# Fitting an antibody Fv to the Ignicoccus protein EYM_04550

The surface covered by the binder on its target, the UPF0235 protein EYM_04550 from Ignicoccus, consisted mostly of strands, with a few loop residues. It mixed nonpolar side chains with acidic and basic ones.

Target sequence: MEELVKVCVKPNSAKSEVVGWEGDCLVVRVDAPPERGKANKELIKLLKKYFKAKDIEIVKGATSKVKLIRVVK

Starting heavy and light variable domains: VH: EVQLVESGGGLIQPGGSLRLSCAASGFTISSYDMSWVRQAPGKGLEWVSVIYTGGSTNYADSVKGRFTISRDNSKNTLYLQMSSLRAEDTAVYYCARYGLRALAYWGQGTMVTVSS VL: DIQMTQSPFTLSASVGDRVTITCRASQSIDGFLNWYQQKPGKAPKLLIYAADYRQSGVPSRFSGSESGTDFTLTISSLQPEDFATYYCQQLFSTPYTFGQGTKVEIK

Backbone model:
Amino acid sequence: MEELVKVCVKPNSAKSEVVGWEGDCLVVRVDAPPERGKANKELIKLLKKYFKAKDIEIVKGATSKVKLIRVVK
Amino acid sequence: EVQLVESGGGLIQPGGSLRLSCAASGFTISSYDMSWVRQAPGKGLEWVSVIYTGGSTNYADSVKGRFTISRDNSKNTLYLQMSSLRAEDTAVYYCARYGLRALAYWGQGTMVTVSS
Amino acid sequence: DIQMTQSPFTLSASVGDRVTITCRASQSIDGFLNWYQQKPGKAPKLLIYAADYRQSGVPSRFSGSESGTDFTLTISSLQPEDFATYYCQQLFSTPYTFGQGTKVEIK
């Protein structure tokens, strides 16, 4: 089972959390800087736990605050 | 299997109203974002409206204030209420379900003709 | 609003040809770009999602690519069943605009 999710990331936050949906975008705060993939790694960890997923892949937007995420359960 | 069947199209005079229906089967309509897309005869595709799983909606500027997208979860049916119809609204209207952040499933369309 | 400029409007080709269709976004859309095929009298069919991922059941001769705001659909060896109209669509932000279409015709 897989699903594609649009995620809107707020880096440099005080803590990592899933905030909620705004339209088609899941808003997520991460407590990591955007540089050198640190926010992406934290995002993947957070979403894996949130979706109880076997795998999380950033399909598009690796360098963008707006990302397309594959969720595999 | 996923199926979408549109109905309610027909001939209507300018200024009239019409409600389109899209009966869904093979999935629960409230679990997926859904859109209406239209195509005027001989023309390209035009996105009309979306309803998100959370219930919020959005519209193309050309129909904003005149069209309303909605759903009835107990009937597993999507609707497009059209009012103040104009000749330029003449088109085949498709309902479509999102999957993989794309319109992965489409109905066969229902024709709306707005003419005097 | 994001404009999607598709080219060419019409393309004449022969079976076996390599066909390239382009779509340009008026701003960055981060790969939120889909390609559809539509045959006369039929509903559109999804071919490519997320700019370069092929939908299940779509032949491998179809591929997508992106470079900045430019997006390309390629058919590596055109088949008789590929004569159709092709549309791109962005799904980055509403309104979820389509390109105006490219009709691929038999030469």

Numbering is sequential along each chain and follows no antibody scheme. Binder residues are marked heavy or light, and unmarked residues belong to the target. All structures and binding effects described here were predicted by computation, and none was measured. Each candidate was made from the template, the best design up to that point.

## 1. Heavy S56P and light G31A

The first edits replaced heavy S56 in CDR-H2 and light G31 in CDR-L1, whose contacts were unknown because the starting design could not be placed reliably on the target. The pair probably impaired binding, according to the prediction, and was dropped. This candidate could not be placed either, so no contact explained the result.

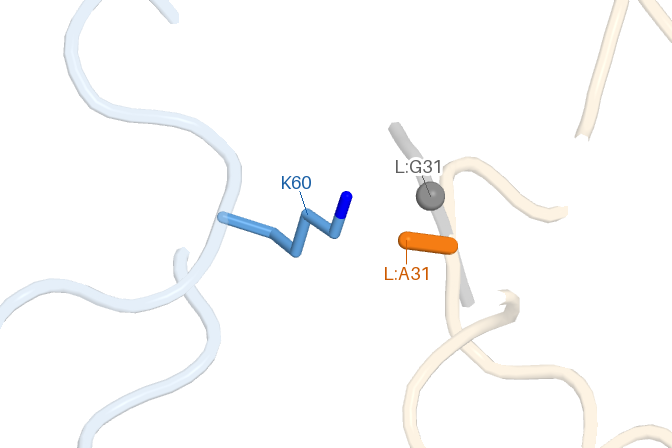
Light G31A is shown near K60, with the old side chain gray, the new one orange and target residues blue. Dashes in these pictures mark polar contacts in a single prediction; the description keeps to bonds found in a majority of the models.

## 2. Heavy R101M and light Y53K

Heavy R101 in CDR-H3 and light Y53 in CDR-L2 likewise had no assignable contacts. Predicted binding under these edits was greatly improved, and the candidate became the template.

A defined interface now emerged. Heavy M101 lay against L4, K6 and L68, while light K53 grazed V59. A flexible, uncharged methionine plausibly suited the leucines and the lysine's hydrocarbon stem better than a positively charged arginine, although neither edit was tested alone.

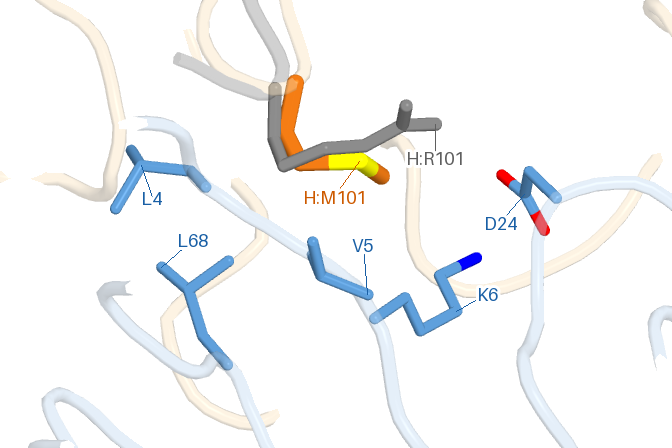
Heavy R101M is shown with L4, V5, K6, D24 and L68.

## 3. Heavy Y52D, heavy L100F and light A51M

Heavy Y52 in CDR-H2 had rested on G23 and D24, heavy L100 in CDR-H3 on L4, and light A51 in CDR-L2 had brushed K60. This variant was predicted to be a far weaker binder than the template and was discarded. It had no dependable placement. An aspartate beside D24 may have been repelled, but the other edits could also have contributed.

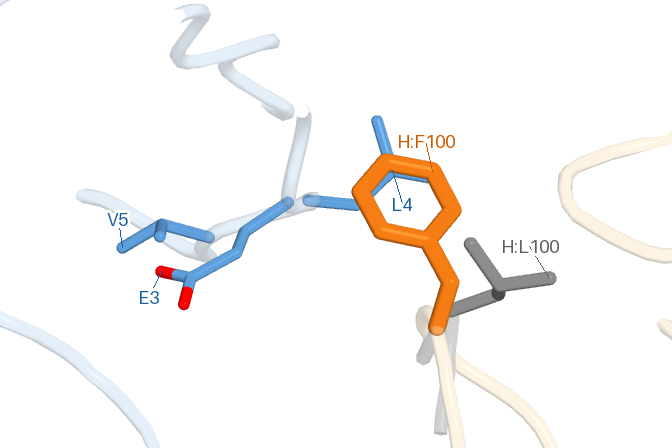
Heavy L100F is overlaid on the template's pose beside E3, L4 and V5.

## 4. Light D30N, Y49D and L91R

Light D30 in CDR-L1 had hydrogen-bonded to S64, framework residue light Y49 had leaned on L4, and light L91 in CDR-L3 had made a backbone hydrogen bond to K6. With these edits in place, the modelled binder appeared to fall far short of the template, which was retained.

Light N30 kept the S64 bond, met G61 and bonded to the V66 backbone. Light R91 formed a salt bridge with D24. However, light D49 held no lasting contact, and heavy M101 lost L4 and K6. The new polar contacts seemingly could not repay the disrupted packing around L4.

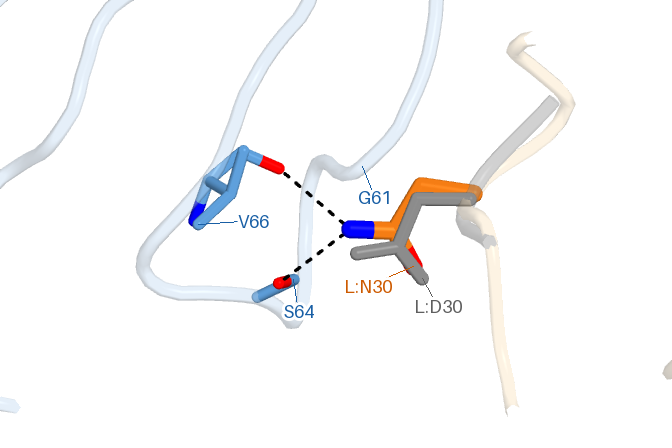
Light D30N is shown with G61, S64 and V66.

## 5. Heavy D33S, light F32I and light Y96T

Heavy D33 in CDR-H1 had skimmed D24, to which light Y96 in CDR-L3 was hydrogen-bonded. Light F32 in CDR-L1 had covered K6, V66, K67 and L68. The edits probably made little difference to predicted binding and were not adopted.

Light I32 reached only K6, and the other new residues made no persistent contact. The contacts did not explain why these losses cost so little.

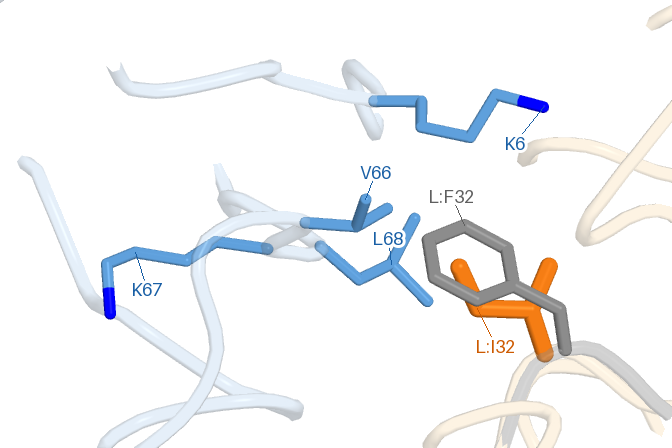
Light F32I is shown with K6, V66, K67 and L68.

## 6. Heavy Y52H and light A51Y

Heavy Y52 had lain across G23 and D24, and light A51 had just reached K60. Computed binding under this pair was severely impaired, and the template stood. No reliable complex emerged. Histidine may have covered the target loop less well, or tyrosine may have crowded the alanine's space.

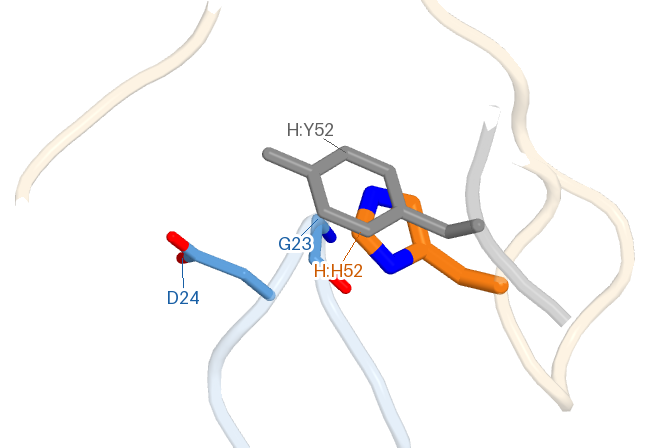
Heavy Y52H is shown with G23 and D24.

## 7. Heavy S56Y, heavy L100I and light L91Q

Heavy S56 had grazed G23, heavy L100 had pressed on L4, and light L91 had made its backbone bond to K6. The variant was expected to be a much weaker binder than the template and was set aside. Its position on the target was uncertain. Added bulk, altered branching beside L4 and a polar replacement for leucine were all possible causes.

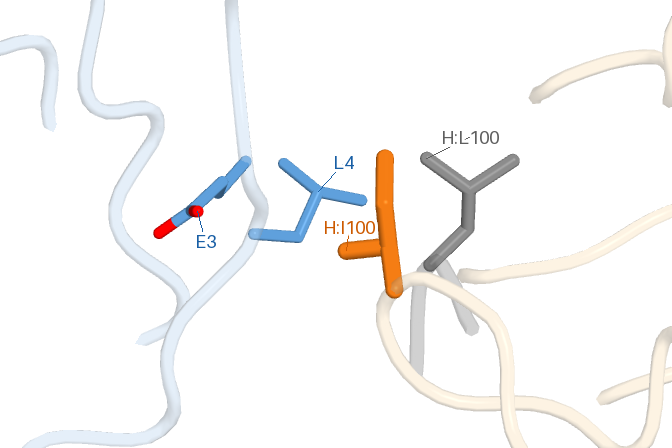
Heavy L100I is overlaid on the template's pose beside E3 and L4.

## 8. Light L91E

This edit changed only light L91, a backbone hydrogen-bond partner of K6. With glutamate in place, the modelled binder appeared to underperform the template by a wide margin, so leucine stayed.

The binder no longer had a well-defined placement. Glutamate offers the same backbone groups, which suggested that leucine's nonpolar side chain helped support the loop. The poor results of the candidates carrying arginine or glutamine here fitted that reading.

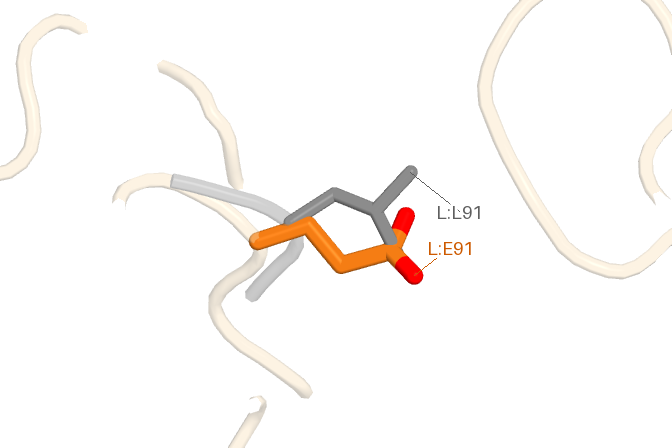
Light L91E is shown, with no target residue near enough to draw.

## 9. Heavy I29V

Heavy I29 in CDR-H1 had made no sustained contact with the target. Shortening it to valine probably left predicted binding about the same, and the template was kept. Valine also stayed clear of the target, so this conservative edit presumably had little to disturb.

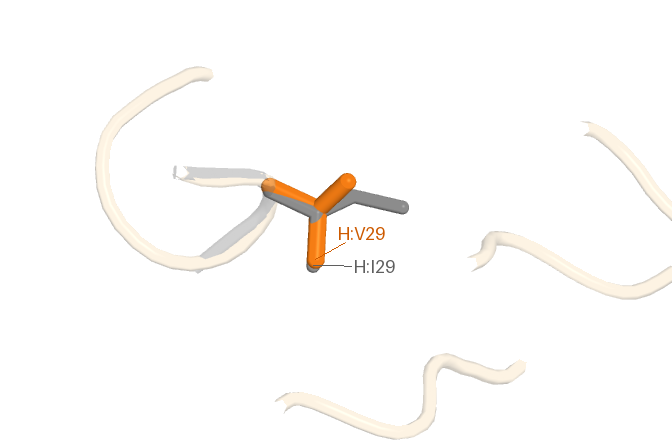
Heavy I29V is shown, with no target residue in drawing range.

## 10. Heavy L100V, light F32H and light F92D

Heavy L100 had contacted L4, and light F32 had spanned K6 and V66 through L68. Light F92 in CDR-L3 had rested on V66 and made a backbone hydrogen bond to K6. Predicted binding under these edits was sharply impaired, and none was kept.

No trustworthy arrangement was found. Each edit reduced nonpolar surface at the interface, a plausible shared cause.

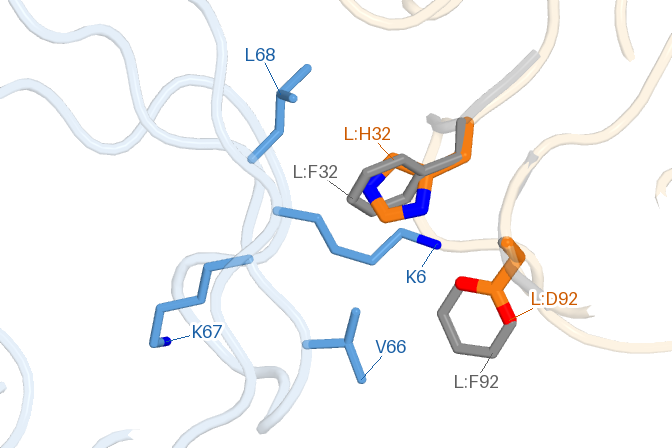
Light F32H and F92D are overlaid on the template's pose beside K6, V66, K67 and L68.

## 11. Light D30N

Light D30, hydrogen-bonded to S64, was now replaced on its own. The variant was predicted to be a far stronger binder than the template and took its place.

Light N30 preserved the S64 bond and added one to the V66 backbone. Asparagine's amide can donate a hydrogen bond, which a charged aspartate cannot, and this likely explained the gain. In candidate 4, the accompanying edits had evidently masked the benefit.

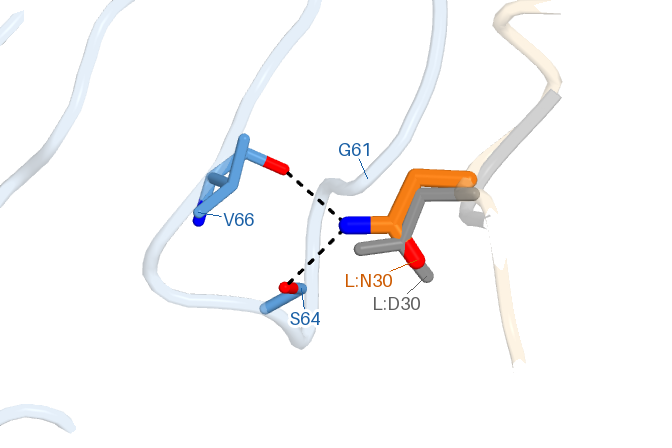
Light D30N is shown beside G61, S64 and V66.

## 12. Heavy S56T

Heavy S56 had made only glancing contact with G23. With threonine in place, the binder appeared to match the template in predicted binding, and serine was retained. Threonine touched G23 just as lightly, suggesting that its extra methyl group found little to engage.

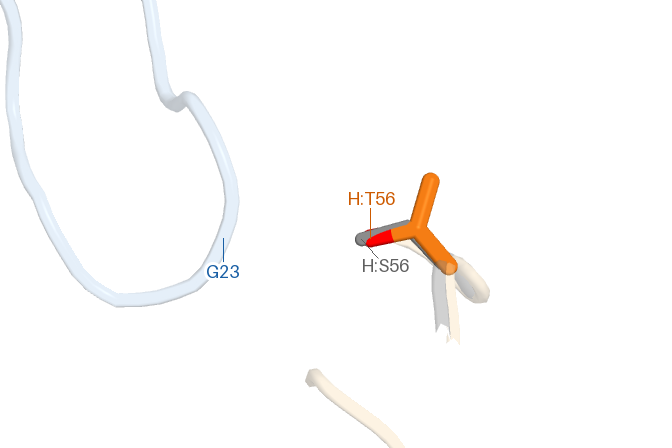
Heavy S56T is shown with G23.

## 13. Light F32W, Y49W and A51W

Light F32 had covered K6 and V66 through L68, light Y49 had met L4, and light A51 had brushed K60. Placing tryptophan at all three probably caused a large loss of predicted binding, and the edits were dropped. The complex became ill-defined, perhaps because so much added bulk could not fit.

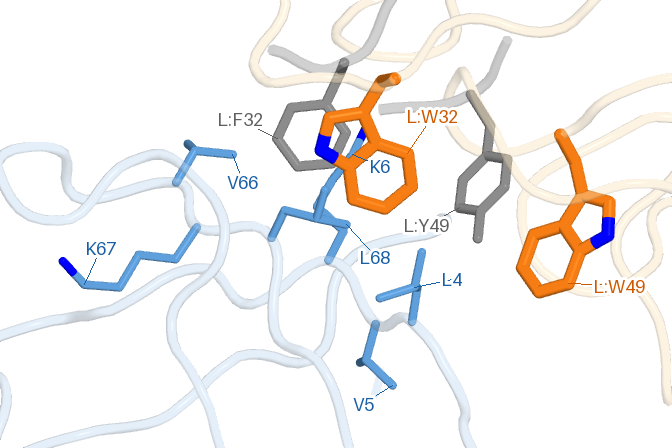
Light F32W and Y49W are shown with L4, V5, K6, V66, K67 and L68.

## 14. Heavy L100V and light F32W

Heavy L100 had lain against L4, and light F32 against K6 and V66 through L68. Modelled binding under this pair was greatly impaired, leaving the template unchanged.

New contacts could not be assigned. Valine may have been too short, or tryptophan too large. Both had appeared in other unfavorable combinations, but neither was tested alone.

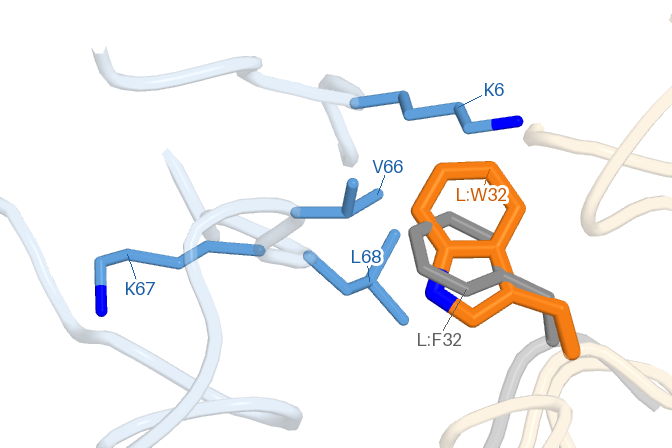
Light F32W is shown with K6, V66, K67 and L68.

## 15. Heavy S31D, D33W and L100F

Heavy S31 in CDR-H1 had held no stable contact, heavy D33 had skimmed D24, and heavy L100 had reached only L4. This variant was predicted to be a stronger binder than the template, and all three edits were carried forward.

Heavy W33 settled against W21 and D24. Heavy F100 extended across E2, E3 and L4, with a backbone hydrogen bond to E3, while heavy D31 remained unengaged. Elsewhere, light Y96 gained packing against D24, and light L91 lost its bond to K6.

Broader aromatic coverage and removal of a negative charge near D24 may both have helped, though no edit could be credited alone. Heavy L100F had also appeared in candidate 3, so its surroundings seemed to matter.

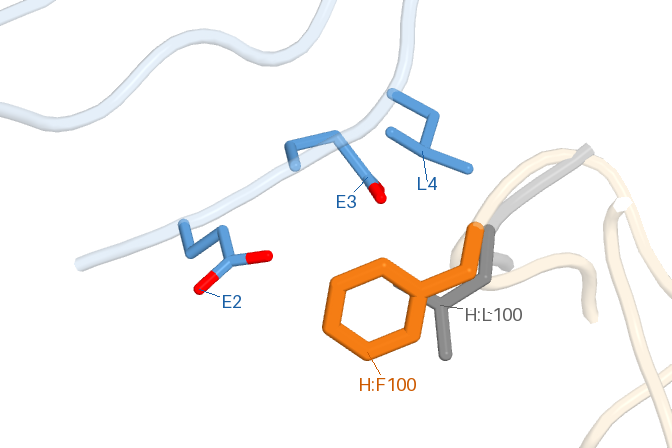
Heavy L100F is shown with E2, E3 and L4.

## 16. Light Y49H and Y96L

Light Y49 had pressed on L4, and light Y96 had both lain against and hydrogen-bonded to D24. With these edits in place, the modelled binder appeared to underperform the template, so both tyrosines stayed.

Light H49 only grazed L4, and light L96 made no lasting contact. Either loss could have mattered, although candidate 5 had tolerated losing light Y96 in an earlier template.

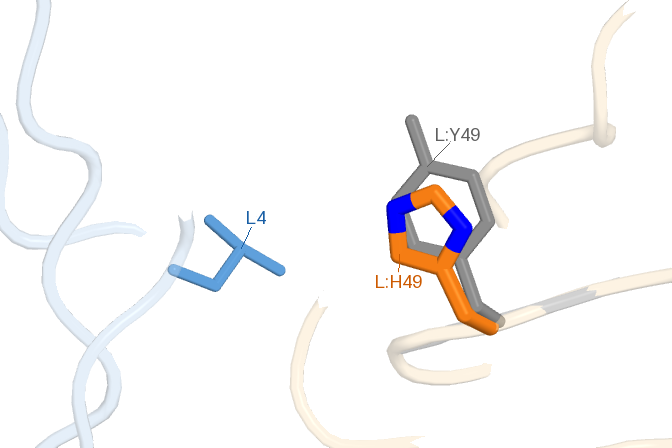
Light Y49H is shown with L4.

## The resulting design and the target's preferences

Candidate 15 was the best overall, with a confidently modelled interface and far better predicted binding than the start. It carried heavy S31D, D33W, L100F and R101M, and light D30N and Y53K.

Final sequence: VH: EVQLVESGGGLIQPGGSLRLSCAASGFTISDYWMSWVRQAPGKGLEWVSVIYTGGSTNYADSVKGRFTISRDNSKNTLYLQMSSLRAEDTAVYYCARYGFMALAYWGQGTMVTVSS VL: DIQMTQSPFTLSASVGDRVTITCRASQSINGFLNWYQQKPGKAPKLLIYAADKRQSGVPSRFSGSESGTDFTLTISSLQPEDFATYYCQQLFSTPYTFGQGTKVEIK

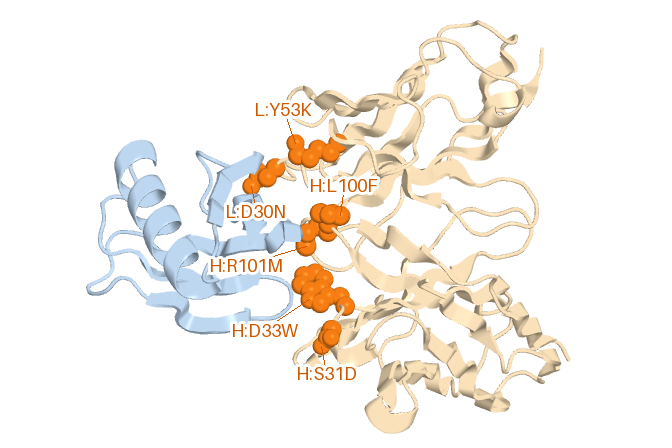
The final complex is shown with the target pale blue, the binder pale orange and side chains that differ from the start as orange spheres.

The predictions favored nonpolar and aromatic cover for the strands around L4, K6, V66 and L68. This came from flexible heavy M101 and the rings of heavy F100 and light F32, Y49 and F92. Further aromatics, heavy W33, heavy Y52 and light Y96, surrounded D24. The clearest single preference was for a neutral amide at light position 30, bonded to S64 and the V66 backbone.

Light D52 and framework residue light E66 formed salt bridges with K60, but neither was varied. Light K53 rested on V59 near the like charge of R70, so its own value remained uncertain.

The predictions argued against glutamate at light position 91. Less directly, because the edits came in groups, they also disfavored other polar residues there, branched valine or isoleucine at heavy position 100, larger residues at light position 51, histidine or tryptophan at light position 32, and replacement of heavy Y52, light Y49 or light F92.